# Substitutions in a Nanobody Against a STAS-like Protein

The target was a STAS-like domain-containing protein from Bacillaceae: MGRLVKLHIKDYVDQVYSNDDGVVIYQRLKNELENSNKVSVSFQDIKALNSSFINSAFVELLNDYDFQFIKENLSFVDSTKAINNTIKSRFSFEIDERKQYV

The starting binder was a nanobody: QLQLVETGGGLVKPGGSLRLSCVVSGFPVGSYGMAWVRQAPGKELEWVSSISAFLVFLYYEDSVKGRFTISTDNAKNTLYLQMSSLKPEDTAVYYCARGGGDEVRSVEQVAHWGQGTQVTVSS

Predicted complex (target, then binder):
Amino acid sequence: MGRLVKLHIKDYVDQVYSNDDGVVIYQRLKNELENSNKVSVSFQDIKALNSSFINSAFVELLNDYDFQFIKENLSFVDSTKAINNTIKSRFSFEIDERKQYV
Amino acid sequence: QLQLVETGGGLVKPGGSLRLSCVVSGFPVGSYGMAWVRQAPGKELEWVSSISAFLVFLYYEDSVKGRFTISTDNAKNTLYLQMSSLKPEDTAVYYCARGGGDEVRSVEQVAHWGQGTQVTVSS
């Protein structure tokens, strides 16, 4: 049984715009998930980001885990409605894309 | 049968803590957006916090951020609201609520209501 880890994005990156920014977060998330921890991702002090960051940081986890695992082990807090809608949209799109190859 | 049953309310002093529970039947708690909505004496219904179904997004109204935590336990089919640093203005009837879809971001998006549990914060 793992722990719940709060991951504050701004503790690890100065900006949240590029794929490279996202990879930093992805690697932290993957490390926690591999150690059987659940992660609450905090967007504290972040007002805007783009899909490049979201794709590299979060959607990339679909290469490692199925969606049910991600849903059970990852939560998002302290964000704006716009950020959350973008995350939802990127995951929805990618999940539908993967169904086309089954 | 679809049911939402709240428990855990009571009388607590300012600065205290309570955990509200909502046992859900008729659907898996993680399959729809779930929320807590409260009504203070003489006031309108106020959306407090919600948890989404598709991915787990946690939303809080500004006055409770940092003090309240929404969560679910899928094995027990239960929604929780952990309340801490309680203030007299938190006094209200707290309702468990389910949306029609994967999110409840306002009172208008509630599709099903529990009967409520009273929280009273007083000296």

Residues are numbered sequentially along each chain, not by an antibody scheme. All structures and binding outcomes here were predicted by computation, and none was measured.

The site comprised a target strand containing F76 and the neighboring helices. In the nanobody's CDR2, V56 and L58 formed backbone hydrogen bonds with target F76, while F54, L55 and F57 covered a largely hydrophobic surface that included target F67, F76, I87 and F91. Each candidate was compared with the parent sequence, meaning the best design up to that point.

## 1. F57Y

The first substitution added a hydroxyl to binder F57, whose ring lay against target F76, N84, I87 and K88. It was predicted to weaken binding greatly. No reliable pose emerged, but a polar group may be costly to bury on this surface.

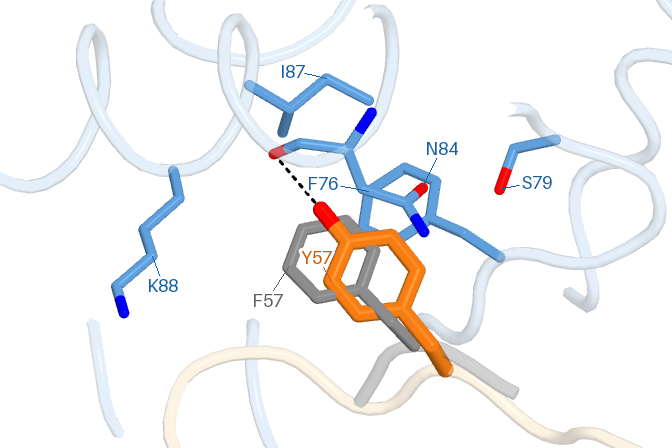
F57Y, with the old side chain in gray, the new one in orange, and target F76, N84, I87 and K88 in blue. These views use one predicted model apiece and draw its polar contacts as dashes; the text goes by what most predictions agree on, which may be fewer bonds.

## 2. L58W

Binder L58, which paired with the backbone of target F76 and touched V77, became tryptophan. The change was computed to be highly unfavorable, and the complex could not be modeled with confidence. The bulky indole may have disturbed the backbone pairing.

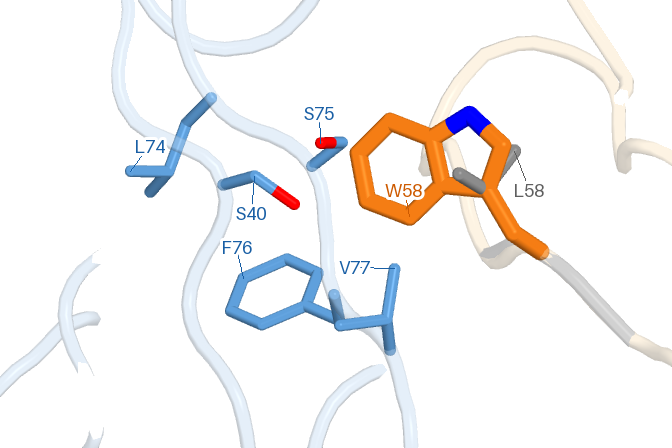
L58W laid onto the parent's pose, beside target L74, S75, F76 and V77.

## 3. F57I

Isoleucine replaced the binder's F57 ring against target F76, N84, I87 and K88. This candidate was expected to reduce affinity. Contact with I87 disappeared, as did the hydrogen bond from binder G30 to target K71, suggesting that a branched hydrophobic group filled the space less well than a flat ring.

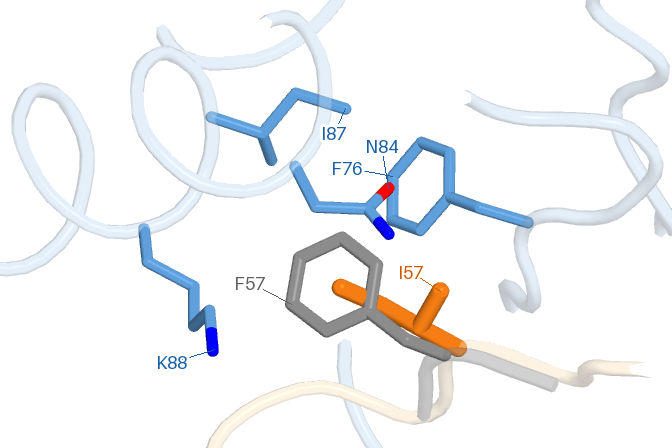
F57I with target F76, N84, I87 and K88.

## 4. L55D

Binder L55, nestled among target F67, F76, I87 and F91, was changed to aspartate. The substitution was predicted to be very harmful. No dependable pose was found, probably because a carboxylate there would lose its water without gaining a polar partner.

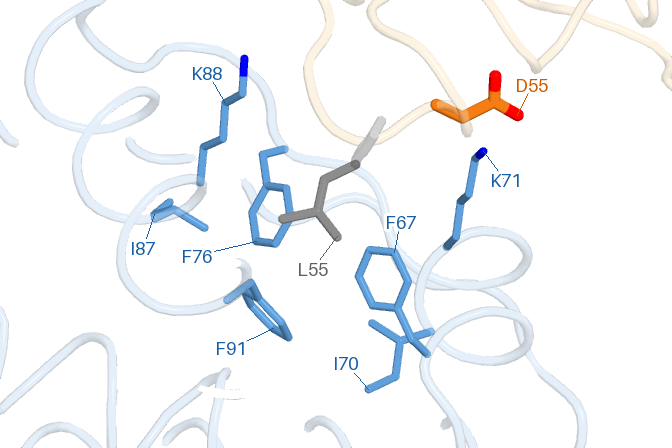
L55D laid onto the parent's pose, among target F67, F76, I87 and F91.

## 5. F57T

This candidate put threonine where binder F57 had met target F76, N84, I87 and K88. Predicted binding fell sharply, and the nanobody's placement became uncertain. A small, partly polar side chain presumably covered too little of the hydrophobic surface.

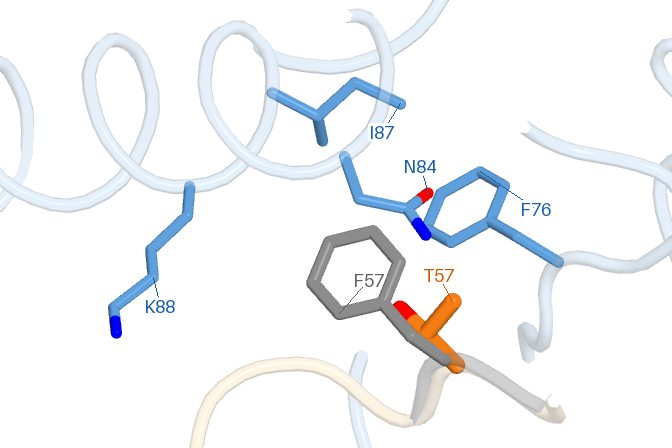
F57T with target F76, N84, I87 and K88.

## 6. Y59F

Binder Y59 in CDR2, which hydrogen-bonded to target N84, lost its hydroxyl. The substitution was predicted to be harmless but offered no gain, so it was not kept. F59 only grazed N84, implying that the hydrogen bond had contributed little.

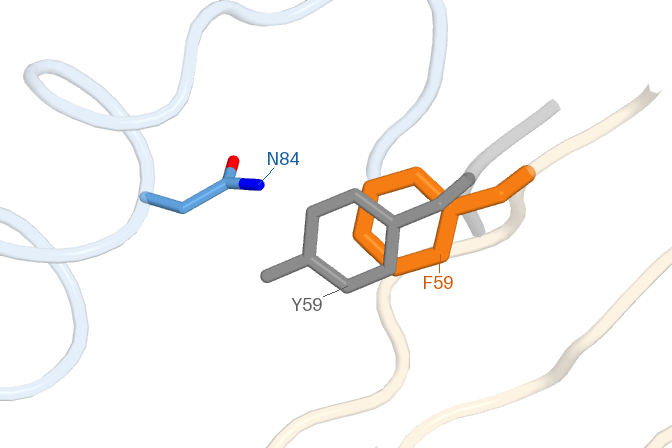
Y59F beside target N84.

## 7. G30S and A111T

Serine replaced binder G30 in CDR1, whose backbone hydrogen-bonded to target K71, and threonine replaced A111 in CDR3, which had no persistent target contact. Together they were predicted to strengthen binding, and both entered the parent sequence. S30 kept the same bond and T111 gained no lasting partner. The contacts did not explain the gain, and neither substitution could be credited alone.

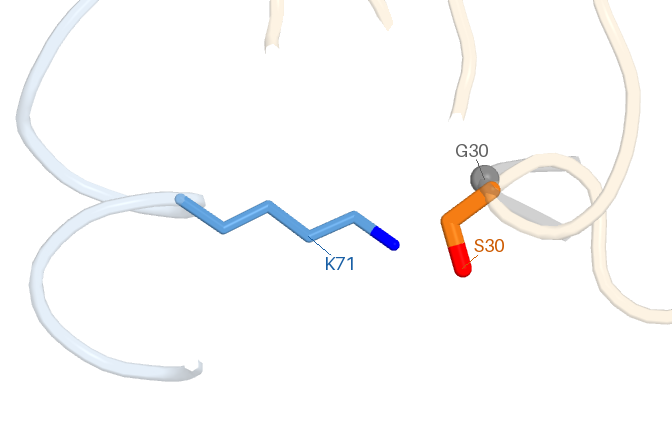
G30S beside target K71.

## 8. A53S

Binder A53 in CDR2, also bonded through its backbone to target K71, became serine. Expected affinity was essentially unchanged, and the parent sequence kept alanine. The hydrogen bond persisted, as is plausible for an interaction that does not use the side chain.

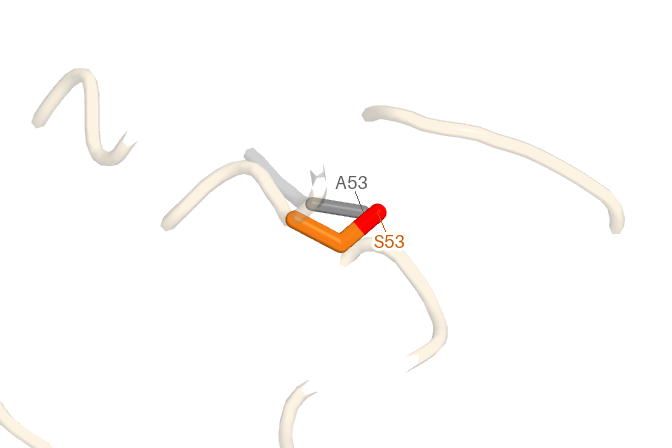
A53S, with no target residue near enough to be drawn.

## 9. D102R

Arginine reversed the charge of binder D102, a CDR3 residue that formed a salt bridge with target K88. This was computed to be unfavorable. R102 made no stable target contact, and binder A53 lost its bond to target K71, although binder L58 gained contact with target S75. Exchanging attraction to K88 for possible repulsion was the likeliest cause.

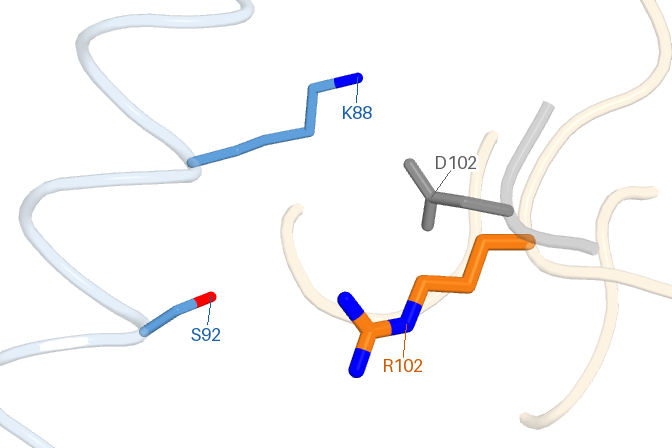
D102R with target K88 and S92.

## 10. F57Y

Tyrosine was tried again at binder F57, still against target F76, N84, I87 and K88, now with S30 and T111 present. It was again predicted to weaken binding severely, and no trustworthy pose resulted. Those distant substitutions apparently did nothing to accommodate the hydroxyl.

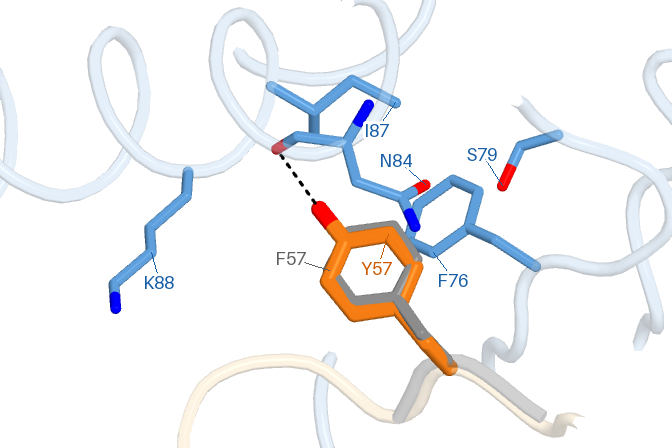
F57Y with target F76, S79, N84, I87 and K88.

## 11. R105E

Binder R105 in CDR3, which had no consistent contact with the target, became glutamate. This candidate was expected to enhance affinity and became the parent sequence. E105 rested against target K81 and formed a salt bridge with it. The reversal probably helped by placing a complementary charge near the lysine.

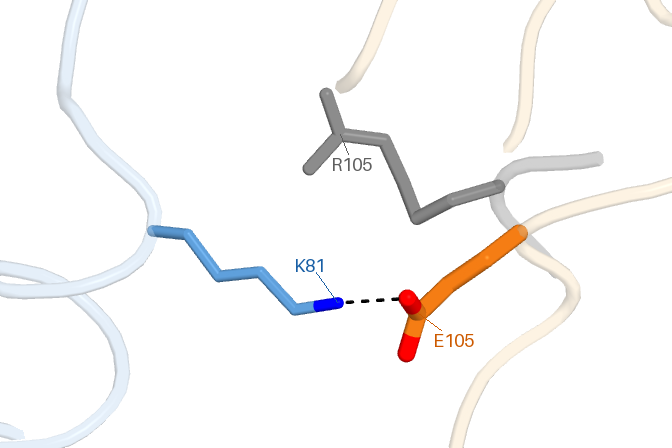
R105E beside target K81.

## 12. F57H

Histidine took the place of binder F57 against target F76, N84, I87 and K88. The computed effect was strongly unfavorable. H57 still touched F76, N84 and I87 and hydrogen-bonded to N84, but it lost K88. A salt bridge that the parent had made between binder E103 and target K88 also disappeared. The new bond seemingly could not compensate for a smaller, more polar ring.

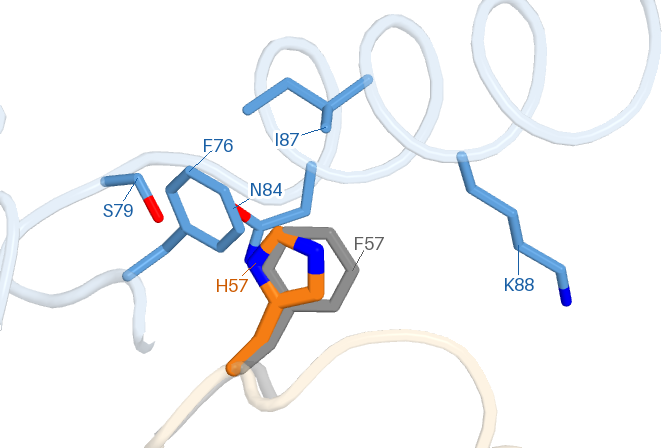
F57H with target F76, S79, N84, I87 and K88.

## 13. V56H

Binder V56, which touched target S75 and paired with the backbone of F76, was changed to histidine. The substitution was predicted to be helpful and was carried forward. H56 preserved those interactions and also reached target K71, packing against it and hydrogen-bonding to its backbone. These additions apparently outweighed the loss of the salt bridge between binder E103 and target K88.

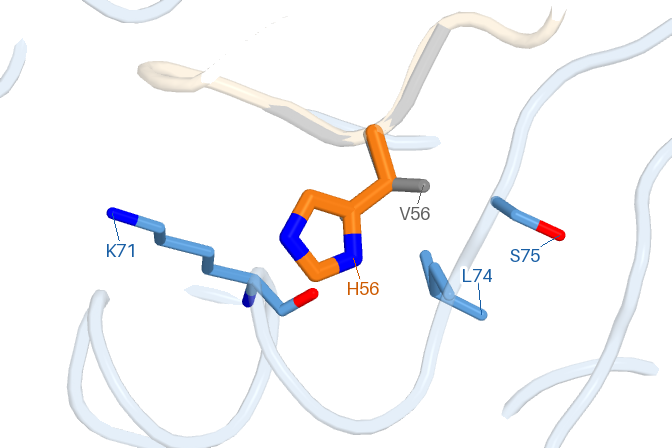
V56H with target K71, L74 and S75.

## 14. H56T and E105R

Threonine replaced binder H56, which engaged target K71, S75 and F76, while binder E105, the partner of target K81, reverted to arginine. The pair was expected to reduce affinity. T56 kept the hydrogen bonds but no longer packed against K71, and R105 lost the bridge to K81, although binder E103 regained target K88. The reversion probably contributed, given candidate 11, but the effect of threonine was not isolated.

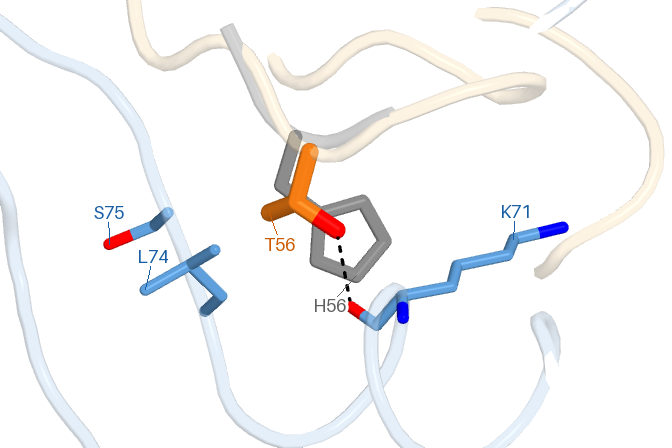
H56T with target K71, L74 and S75.

## 15. F57Y and E105R

This candidate combined tyrosine at binder F57, against target F76, N84, I87 and K88, with arginine at binder E105, which had bridged to target K81. A large loss of affinity was predicted. Y57 hydrogen-bonded to the target backbone at N84 and K88 but stopped packing against I87 and K88, while R105 sat near the like charge of K81. Earlier candidates suggested that both substitutions carried a cost.

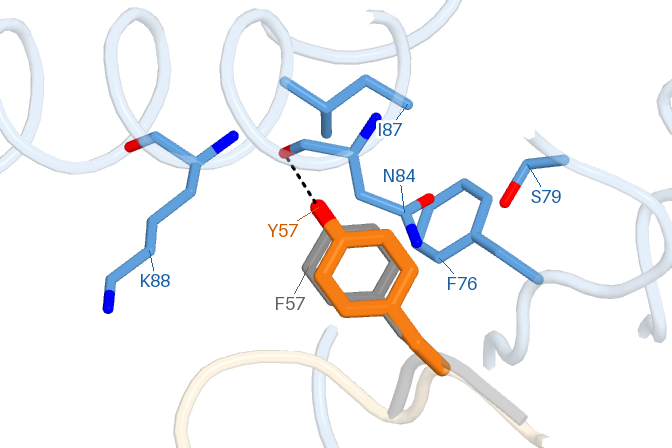
F57Y near target F76, S79, N84, I87 and K88.

## 16. L58D

Aspartate replaced binder L58, which in this parent touched target S75 and paired with the backbone of F76. It was predicted to be very harmful, and no convincing pose was obtained. Together with L58W, this suggested that the backbone pairing depended on a nonpolar side chain of moderate size.

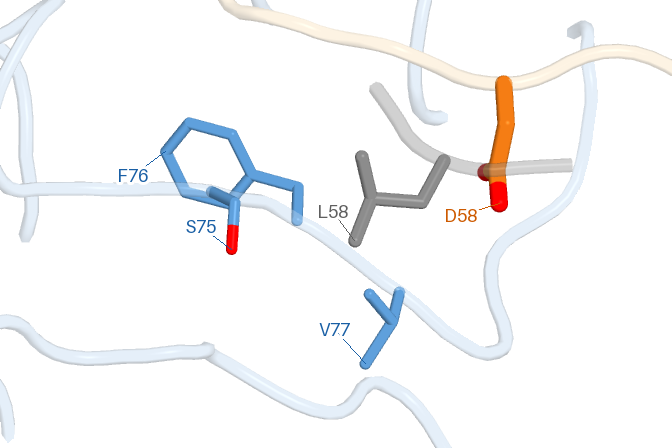
L58D with target S75, F76 and V77.

## 17. F54Q

Binder F54, which lay across target F67, K88, F91, S92 and I95, became glutamine. Binding was computed to be much weaker. Q54 merely brushed target F67 and K71, and a restored bridge from binder E103 to target K88 apparently could not replace the lost aromatic packing.

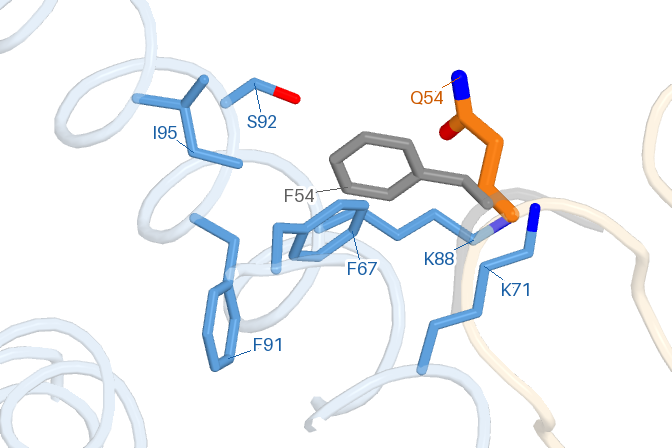
F54Q with target F67, K71, K88, F91, S92 and I95.

## The resulting design and the target's preferences

The best design was candidate 13, carrying G30S, V56H, R105E and A111T: QLQLVETGGGLVKPGGSLRLSCVVSGFPVSSYGMAWVRQAPGKELEWVSSISAFLHFLYYEDSVKGRFTISTDNAKNTLYLQMSSLKPEDTAVYYCARGGGDEVESVEQVTHWGQGTQVTVSS

Its interface was modeled with confidence, and it was predicted to bind far better than the starting nanobody. Its contacts included salt bridges from binder E103 and E105 to target K81 and a hydrogen bond from binder framework residue N74 to target E72.

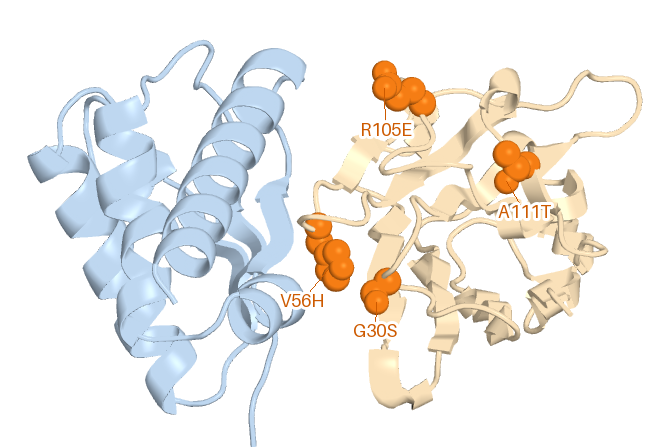
The final complex, with the target in pale blue, the binder in pale orange, and side chains that differ from the start as orange spheres.

The predictions favored a hydrophobic CDR2 core, with phenylalanine at binder positions 54 and 57 and leucine at 55 and 58, held alongside target F76 by backbone pairing at 56 and 58. Position 57 accepted none of the alternatives tried, even tyrosine. Polar or charged replacements in this core were disfavored, as was tryptophan at 58.

Around the core, the predictions favored histidine at binder position 56, reaching target K71, and acidic residues at 102 and 105, facing target K88 and K81. Arginine was disfavored at both acidic positions. Binder S30 and T111 were favored as a pair for no evident structural reason, while the conservative substitutions at 53 and 59 made little predicted difference.